Student: The target is a DUF3888 domain-containing protein from Paenibacillus lycopersici.

Target sequence: MLLLLLLPHMEHELAKGYADVLKSPPMLYPYYVDVVNTERLNGFRGFSLRIVLDAVPTVGPHIAVGEDKFTFDISPIADVKLVRYEHVKGPDPSSFPPNYKDLLK

Starting nanobody, numbered sequentially: QVQLQESGGGLVQAGGSLRLSCAASGRDRAILSYGWFRQAPGKEREFVAAIDRFGGRTKYVDSVKGRFTISRDNSKNTVYLEMNSLKPEDTAVYYCGAAYGDPDGEILAEQVKYWGQGTQVTVSS

The predicted pose of the binder on its target:
Amino acid sequence: MLLLLLLPHMEHELAKGYADVLKSPPMLYPYYVDVVNTERLNGFRGFSLRIVLDAVPTVGPHIAVGEDKFTFDISPIADVKLVRYEHVKGPDPSSFPPNYKDLLK
Amino acid sequence: QVQLQESGGGLVQAGGSLRLSCAASGRDRAILSYGWFRQAPGKEREFVAAIDRFGGRTKYVDSVKGRFTISRDNSKNTVYLEMNSLKPEDTAVYYCGAAYGDPDGEILAEQVKYWGQGTQVTVSS
């Protein structure tokens, strides 16, 4: 449930983050996203949730293109704020199948 | 960095069985699967079997379906290949690989980021 709320935000950031290296935005499958940390933050109308996610985006037939971390704050009314985006690594062109190397810029 | 060490190869008569092990150490978050490849003399390295990093999804080359079983012990970080009903054409050096691809896609040698050193399997007629 919560991850489904965040996926569009994460995919939006990945499209921007990979724009210089991939010809098309990478895809993000939920089971390649790990929840690294959750933290309660006190707010005006209850608590907000801070969540840290570690994701492996893919292209084509599930080719891993990197590792990216996200920190979101989620308000009690489900407003989503991106606190931090960190591109940890990738892509690694040597790990692409030959017929999919044209997905790289 | 991931390091892979294969074991369990050897000489076996046709119809026999072997179990290969691949012990993994180190960490690379982008590894989505582990697999076995094999290379016979004068041939290119070919895909045999793969298992996703969670152990739930598998894929096999047609020539080994029903005879080979890939599995993973997450607590030991070890991947296994149970080989039954071995045939002389199964003779090869078997390599364990850790890949940036998963079994739902096409698993090619190019997607393997880390390779083991290989273990020889020889099936006599």
């Amino acid at each position: 449930m919560l991850l489904l709320l965040l996926l569009p935000h994460m995919e939006h950031e990945l499209a921007k983050g990979y724009a210089d290296v991939l010809k098309s935005p990478p895809m993000l499958y939920p089971y390649y996203v790990d929840v690294v940390n959750t933290e309660r933050l006190n707010g005006f109308r209850g608590f907000s949730l801070r969540i840290v996610l570690d994701a492996v985006p893919t292209v084509g037939p599930h080719i891993a293109v990197g590792e990216d971390k996200f920190t979101f704050d989620i308000s009690p009314i489900a407003d989503v704020k991106l606190v931090r985006y960190e591109h940890v690594k990738g892509p690694d062109p040597s790990s692409f199948p030959p017929n999919y190397k044209d997905l790289l810029k | 960095q991931v390091q892979l060490q294969e074991s369990g190869g050897g000489l076996v008569q046709a119809g026999g069985s072997l179990r290969l092990s691949c012990a993994a150490s180190g960490r690379d978050r982008a590894i989505l699967s582990y697999g076995w490849f094999r290379q016979a003399p004068g041939k290119e390295r070919e895909f045999v079997a793969a298992i996703d990093r969670f152990g739930g999804r598998t894929k096999y080359v047609d020539s080994v379906k029903g005879r080979f079983t890939i599995s993973r012990d997450n607590s030991k970080n070890t991947v296994y290949l149970e080989m039954n009903s071995l045939k002389p054409e199964d003779t090869a050096v078997y390599y364990c690989g850790a890949a940036y691809g998963d079994p739902d896609g096409e698993i090619l040698a190019e997607q393997v980021k880390y390779w083991g050193q290989g273990t020889q399997v020889t099936v006599s007629s």

Tutor: All structures and binding effects here are predictions, not measurements, and may be mistaken.

Student: What happens with Leu32→Pro, Arg53→Leu and Arg57→Ser in the binder?

Tutor: In CDR1, Leu32 rests against target Tyr32, Val56 and Ala64. In CDR2, Arg53 grazes target Tyr32 and Asp34, while Arg57 hydrogen-bonds to target Tyr31 and Tyr32. The variant underperforms badly in silico, with no reliable placement on the target. Proline may distort CDR1, but the three effects cannot be separated.

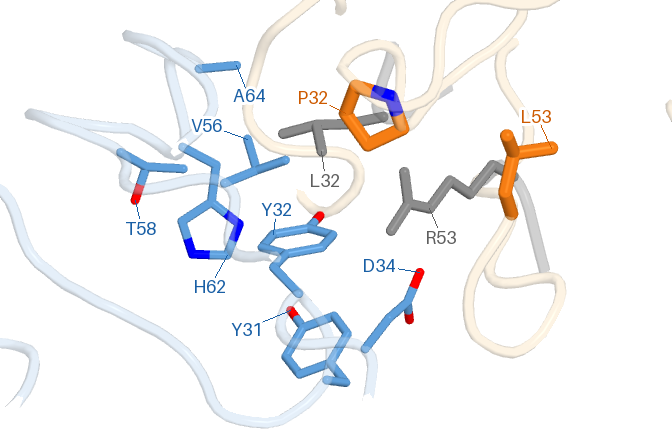
Leu32→Pro and Arg53→Leu overlaid on the parent's pose near target Tyr32, Asp34 and Val56, with old side chains gray, new ones orange and target residues blue. Throughout, dashed lines are the polar contacts of just the one model drawn; the discussion ignores those that don't recur across predictions.

Student: What about Asp104→His, in CDR3?

Tutor: Asp104 lies against target His62. Computed binding is essentially unchanged, and the parent sequence stays. The histidine finds no lasting partner, so the aspartate's contact seems dispensable.

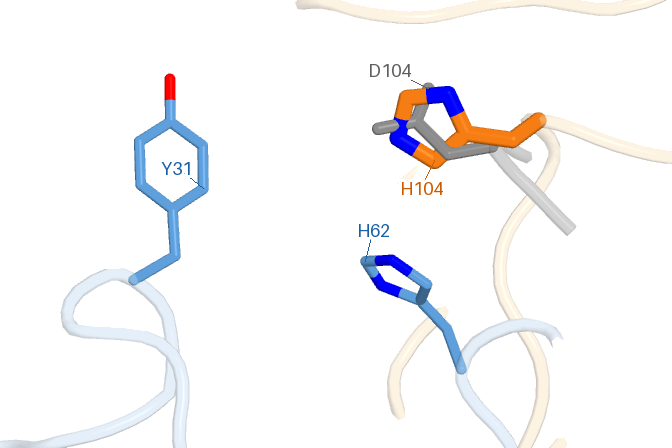
Asp104→His beside target Tyr31 and His62.

Student: And Leu32→Tyr, Tyr100→Leu, Asp102→Glu and Glu106→Asp together?

Tutor: Leu32 occupies the patch around target Val56. In CDR3, Tyr100 touches target Ser95 and Ala64, bonding backbone to backbone with the latter. Asp102 hydrogen-bonds to target Tyr32 and His62, and Glu106 brushes target Pro61. The modelled interface deteriorates sharply, leaving no dependable binding arrangement. Longer side chains at 32 and 102 might crowd their sites.

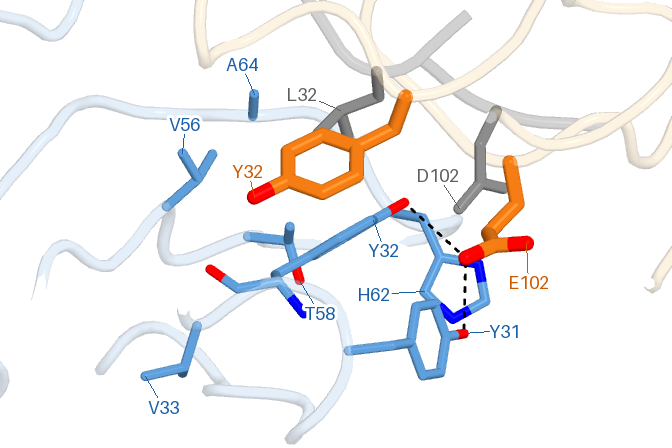
Leu32→Tyr and Asp102→Glu near target Tyr32, Val56 and His62.

Student: How do Asp28→His, Tyr100→Phe, Gly105→Gln and Leu108→Ala fare?

Tutor: Asp28, in CDR1, forms a salt bridge with target Lys89, and Tyr100 meets target Ala64 and Ser95. Gly105 and Leu108 skim target Pro61 and Pro97, respectively. Computed binding goes down steeply, and the complex is too uncertain to interpret. Removing the negative charge opposite Lys89 is one possible cause.

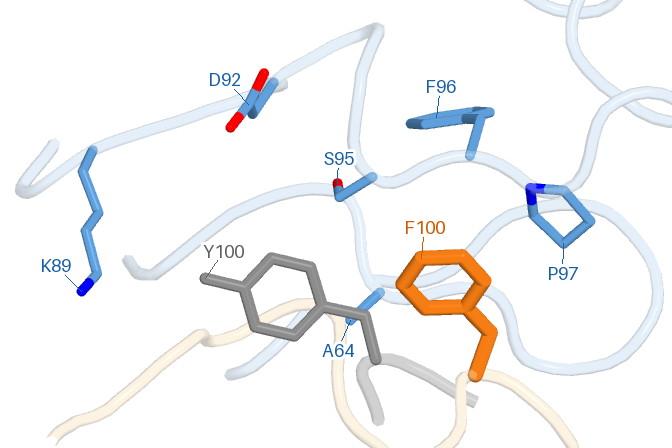
Tyr100→Phe among target Ala64, Asp92 and Ser95.

Student: Suppose we take Asp28→Trp, Tyr100→Asp and Asp102→Tyr?

Tutor: The original residues engage target Lys89, Ala64 with Ser95, and Tyr32 with His62, respectively. This variant underperforms heavily in silico and has no trustworthy position. Bulky rings replacing both aspartates may cost polar bonds, while the new aspartate could repel target Asp92.

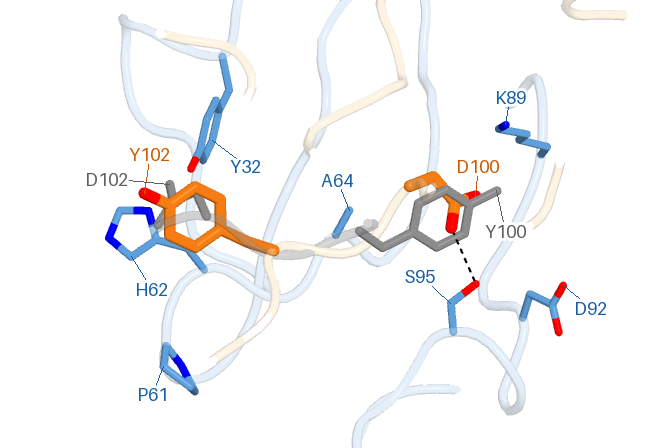
Tyr100→Asp and Asp102→Tyr near target Tyr32, His62, Ala64 and Asp92.

Student: What does Ala30→Met do?

Tutor: Ala30, in CDR1, only just reaches target Val56, Ala64, Gly66 and Lys89. The modelled interface improves greatly, and this becomes the parent sequence. Methionine settles against target Ala64, Val65, Gly66 and Lys89. Its flexible, nonpolar side chain probably fills space that alanine leaves empty.

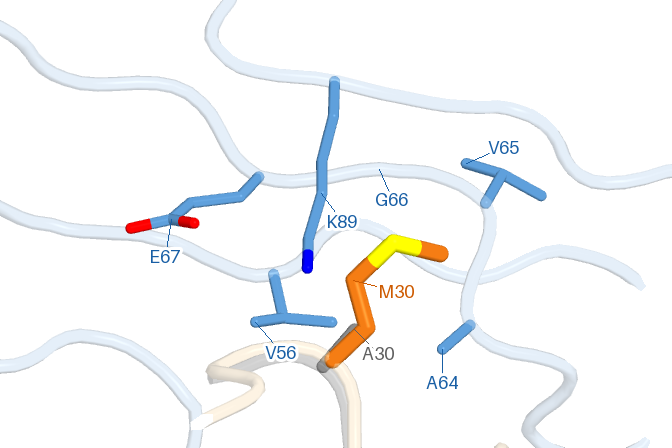
Ala30→Met beside target Ala64, Val65, Gly66 and Lys89.

Student: How about Asp102→Pro, Gln111→Glu and Lys113→Gln?

Tutor: Asp102 bonds to target Tyr32 and His62. Further along CDR3, Gln111 leans on target Pro97, and Lys113 pairs with target Asp92. Computed binding goes down a long way. Proline still touches His62 and glutamate still touches Pro97, but position 102 loses its hydrogen bonds and 113 its salt bridge. Either loss could contribute.

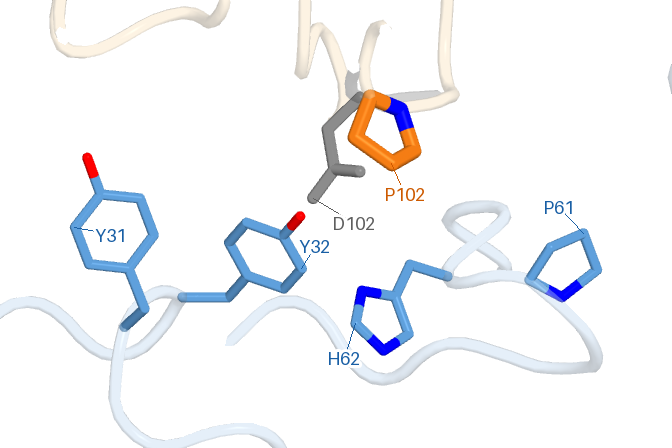
Asp102→Pro beside target Tyr32 and His62.

Student: And Arg29→Trp alone?

Tutor: Arg29, in CDR1, forms a salt bridge with target Asp34, hydrogen-bonds to the backbone of target Tyr32 and Asp54, and lies along target Val56 and Glu67. In silico, the variant underperforms severely, with no credible docking. Tryptophan is large but neutral, so it probably cannot replace arginine's charge and spread of hydrogen-bond donors at this acidic site.

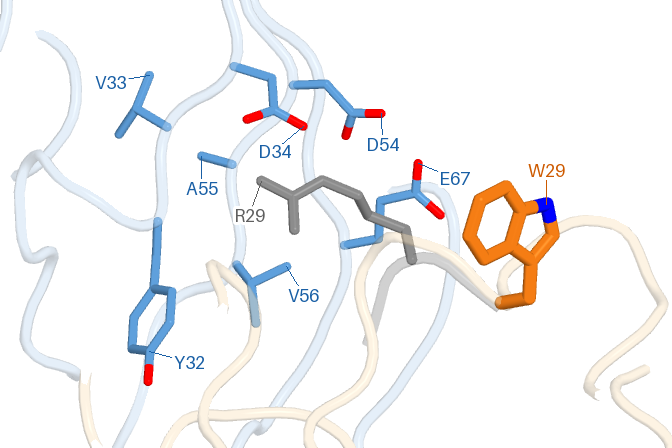
Arg29→Trp overlaid on the parent's pose near target Asp34, Asp54 and Glu67.

Student: What follows from Gly101→Ile?

Tutor: Gly101, in CDR3, has only a faint contact with target His62. Computed binding holds about level, so the parent sequence keeps glycine. Isoleucine reaches target Ile63 and Pro97, but binder Leu32 loses target Val56 and binder Arg57 loses target Tyr31. The gains and losses may cancel.

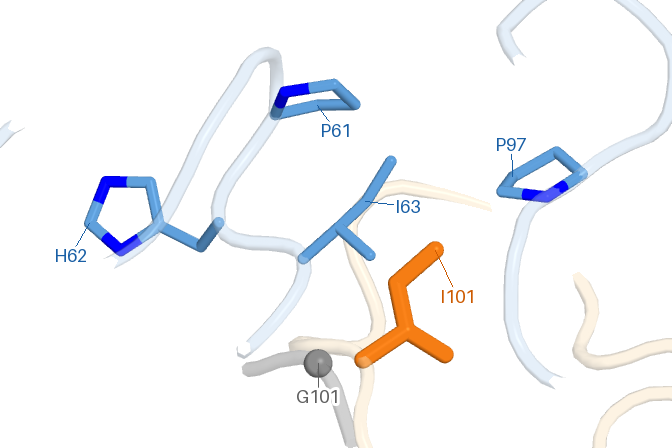
Gly101→Ile near target His62, Ile63 and Pro97.

Student: What if we combine Leu32→Ala, Asp102→Tyr and Lys113→Tyr?

Tutor: Leu32 contacts target Tyr32, Val56 and Ala64, Asp102 bonds to target Tyr32 and His62, and Lys113 pairs with target Asp92. The modelled interface deteriorates markedly. Alanine scarcely reaches Tyr32, the tyrosine at 102 only brushes His62, and the one at 113 lies on target Ser95. Nonpolar contact and polar bonds vanish together, and both may matter.

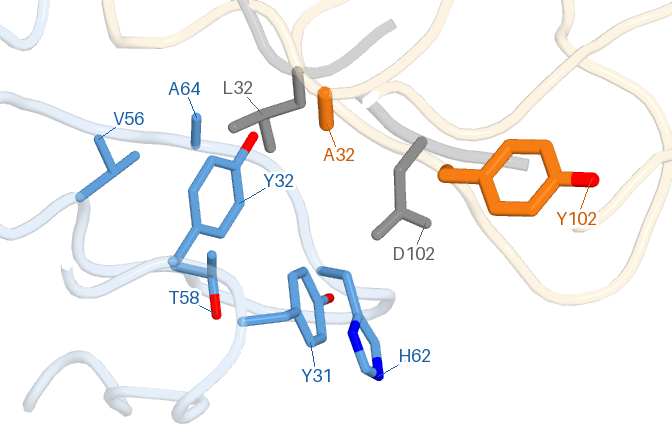
Leu32→Ala and Asp102→Tyr near target Tyr32, Val56 and His62.

Student: Consider Tyr100→Asn, Gly105→Leu, Gln111→Glu and Lys113→Val.

Tutor: The old residues meet target Ala64 with Ser95, Pro61 lightly, Pro97, and Asp92, in that order. Computed binding goes down substantially. Asparagine keeps the backbone bond to Ala64, leucine rests on Pro61 and glutamate stays on Pro97, but valine has no stable partner. Binder Arg57 also loses its bonds to target Tyr31 and Tyr32. The contacts single out no cause.

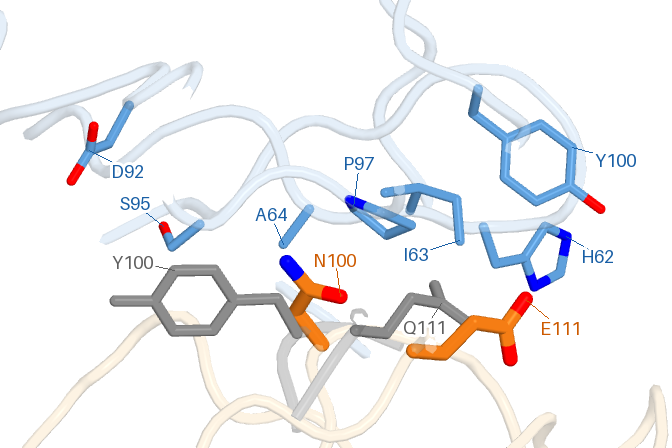
Tyr100→Asn and Gln111→Glu near target Ala64, Ser95 and Pro97.

Student: What comes of Phe54→Tyr, Gly101→Ile and Gln111→Glu?

Tutor: In the parent sequence, CDR2's Phe54 grazes target Tyr31, Gly101 grazes target His62, and Gln111 sits against target Pro97. The variant outperforms it in silico, and all three mutations carry forward. Tyr54 nestles against target Tyr31 and Tyr32 and hydrogen-bonds to target Asp34. Ile101 meets target Ile63, and Glu111 keeps Pro97.

Elsewhere, binder Arg27 gains salt bridges to target Asp54 and Glu67, and binder Asp52 replaces Arg57 in bonding to target Tyr31. The added hydroxyl is a plausible contributor, since Gly101→Ile alone changes little, but its effect is not isolated.

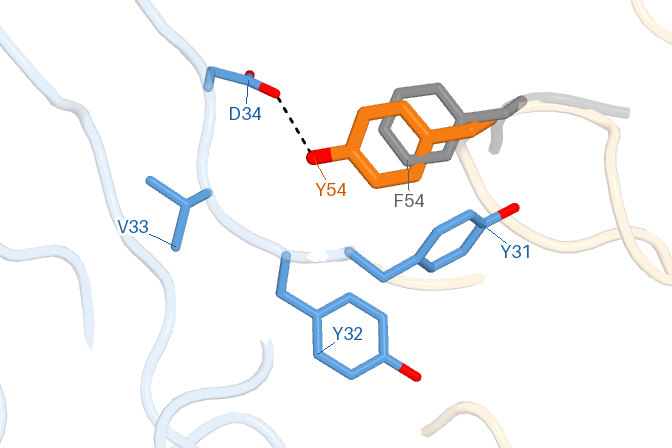
Phe54→Tyr beside target Tyr31, Tyr32 and Asp34.

Student: And Asp28→Gln, Arg29→Tyr and Glu110→Leu?

Tutor: Asp28 pairs with target Lys89, Arg29 with target Asp34, and CDR3's Glu110 touches target Pro98. The modelled interface deteriorates drastically, and no clear binding position emerges. Neutralizing both CDR1 charges probably spoils their match with the target.

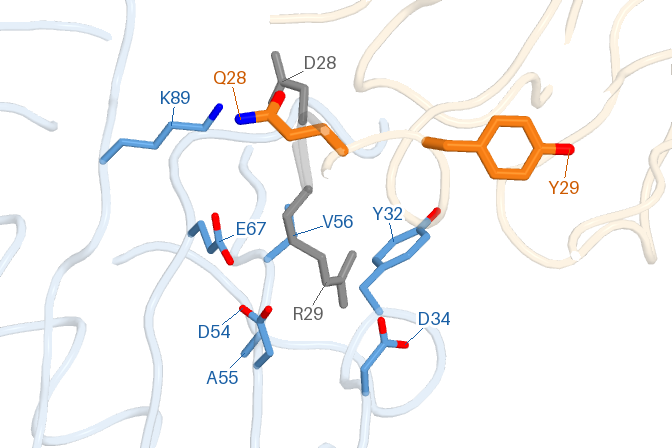
Arg29→Tyr and Asp28→Gln overlaid on the parent's pose near target Asp34, Asp54 and Lys89.

Student: How does the binder respond to Ile31→Val, Tyr100→Gln, Leu108→Arg and Glu110→Asp?

Tutor: Ile31 and Leu108 have no persistent target contact here. Tyr100 bonds to target Ala64's backbone and touches target Ser95, while Glu110 touches target Pro98. Computed binding goes up, giving a new parent sequence with all four mutations.

Gln100 keeps the backbone bond, Asp110 keeps Pro98, Arg108 skims target Asn99, and Val31 makes no steady contact. These contacts do not explain the gain. Still, neither the ring at 100 nor binder Lys113's salt bridge to target Asp92, now lost, seems essential.

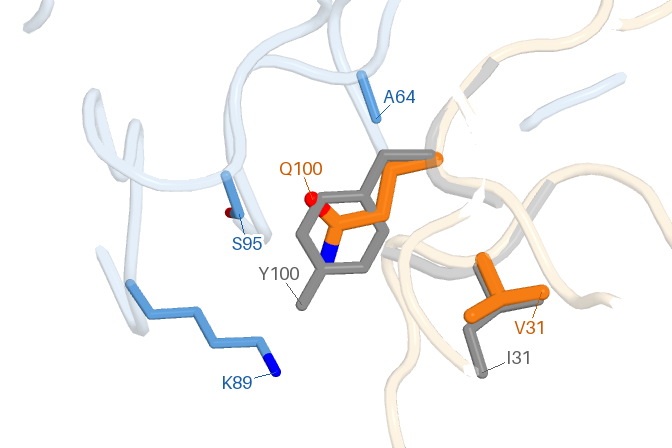
Tyr100→Gln and Ile31→Val, shown with target Ala64, Lys89 and Ser95.

Student: What about Leu32→Asn, Ile101→Val and Pro103→Gly?

Tutor: Leu32 covers target Tyr32, Val56 and Ala64, Ile101 contacts target Ile63, and Pro103 brushes target Pro61. The variant underperforms by a wide margin in silico. Asparagine retains only Tyr32, valine hardly reaches Ile63, and glycine has no regular contact. Reduced nonpolar contact may be responsible, and glycine could also loosen CDR3.

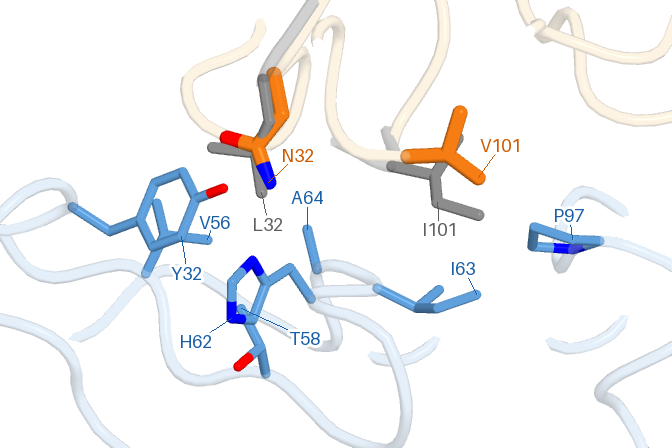
Leu32→Asn and Ile101→Val near target Tyr32, Val56, Ile63 and Ala64.

Student: And Arg108→Lys?

Tutor: Arg108 makes only a glancing contact with target Asn99. Computed binding hardly moves, and arginine stays. Lysine keeps the charge without any sustained target contact, suggesting that the touch on Asn99 counts for little.

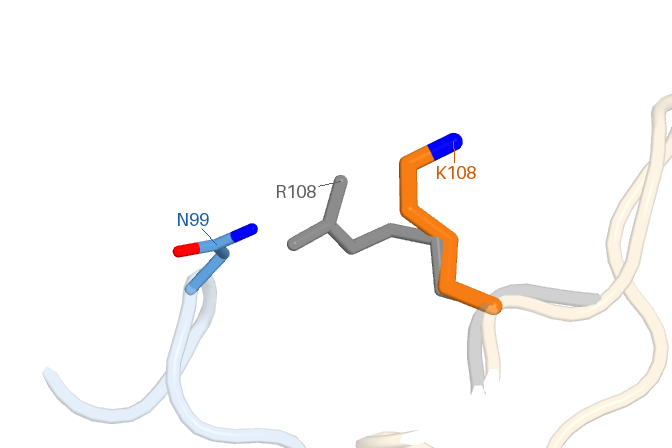
Arg108→Lys near target Asn99.

Student: What does Arg29→Tyr do by itself?

Tutor: Arg29 now has salt bridges with target Asp34 and Asp54, alongside its bonds to the target backbone. The modelled interface deteriorates severely, with no reliable arrangement left. Tyrosine's hydroxyl can hydrogen-bond, but apparently cannot stand in for a charged guanidinium group.

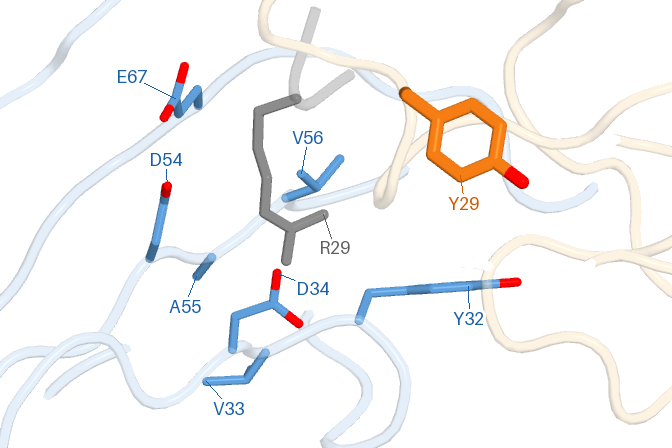
Arg29→Tyr overlaid on the parent's pose near target Asp34, Asp54 and Glu67.

Student: And Arg29→Leu?

Tutor: Besides its polar bonds, Arg29 lies against target Val56. Computed binding goes down sharply, and the binder's placement is unresolved. Leucine fares poorly like the two aromatic replacements, which points to lost charge and hydrogen bonding more than excess bulk.

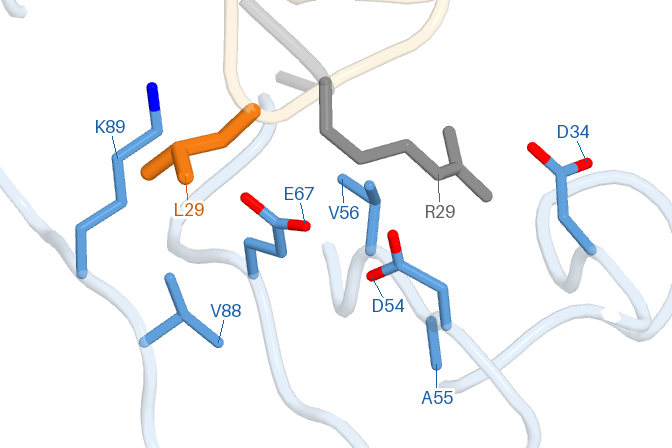
Arg29→Leu overlaid on the parent's pose near target Asp34, Asp54 and Val56.

Student: What happens with Arg27→Leu, Leu32→Tyr, Tyr54→Asp and Asp102→Tyr?

Tutor: Arg27 pairs with target Asp54 and Glu67, and Leu32 sits by target Val56. Tyr54 hydrogen-bonds to target Asp34, and Asp102 to target Tyr32 and His62. The variant greatly underperforms in silico, without a convincing bound position. Removing a positive charge and adding a negative one near the target's acids may both hurt, though the new tyrosines could too.

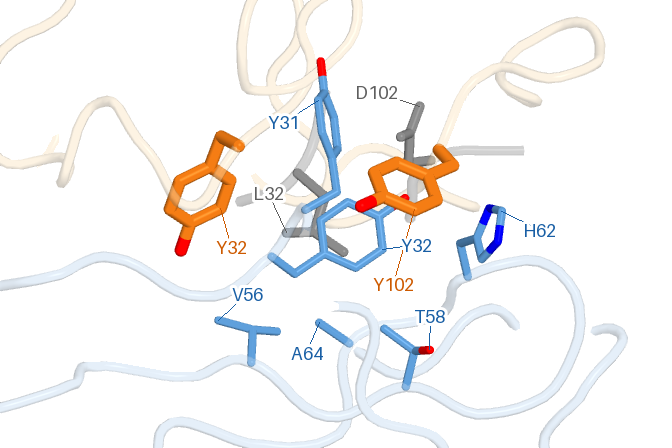
Asp102→Tyr and Leu32→Tyr near target Tyr32, Val56 and His62.

Student: Which design is best overall?

Tutor: The one combining Ala30→Met, Ile31→Val, Phe54→Tyr, Tyr100→Gln, Gly101→Ile, Leu108→Arg, Glu110→Asp and Gln111→Glu. It far outperforms the starting nanobody in silico, and its interface is predicted with confidence.

Final sequence: QVQLQESGGGLVQAGGSLRLSCAASGRDRMVLSYGWFRQAPGKEREFVAAIDRYGGRTKYVDSVKGRFTISRDNSKNTVYLEMNSLKPEDTAVYYCGAAQIDPDGEIRADEVKYWGQGTQVTVSS

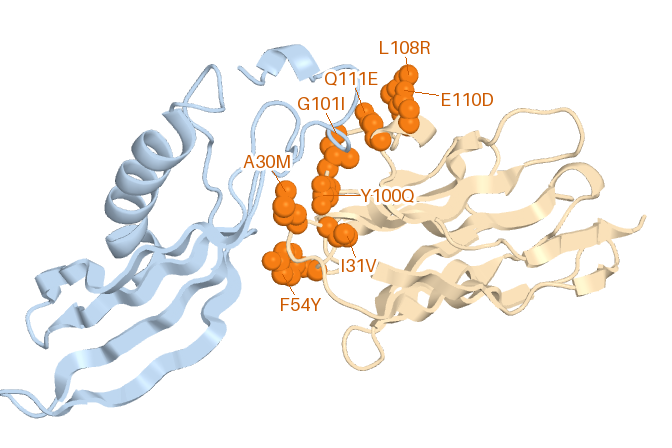
The whole final complex, with the target pale blue, the binder pale orange and side chains differing from the start as orange spheres.

Student: So what does this target want from a binder?

Tutor: The predictions most clearly favor two CDR1 residues: arginine at 29, facing target Asp34 and Asp54, and a long, flexible, nonpolar methionine at 30, against target Ala64 through Gly66 and Lys89. Single mutations support both.

Evidence elsewhere comes mostly from combinations. The predictions favor Arg27 by target Asp54 and Glu67, Asp28 opposite target Lys89, and a medium-sized hydrophobe, Leu32, on target Tyr32, Val56 and Ala64. In CDR2, Tyr54 offers a ring to the target's tyrosines and a hydroxyl to its Asp34. CDR3 follows target His62 through Ala64, using a backbone bond from position 100, nonpolar Ile101, and short, polar Asp102, which also bonds to target Tyr32. Positions 104 and 108 tolerate the single swaps tried.

Above all, the predictions argue against a neutral side chain at 29. More tentatively, they argue against removing the acid at 28, replacing Asp102, or making position 32 smaller, polar or aromatic.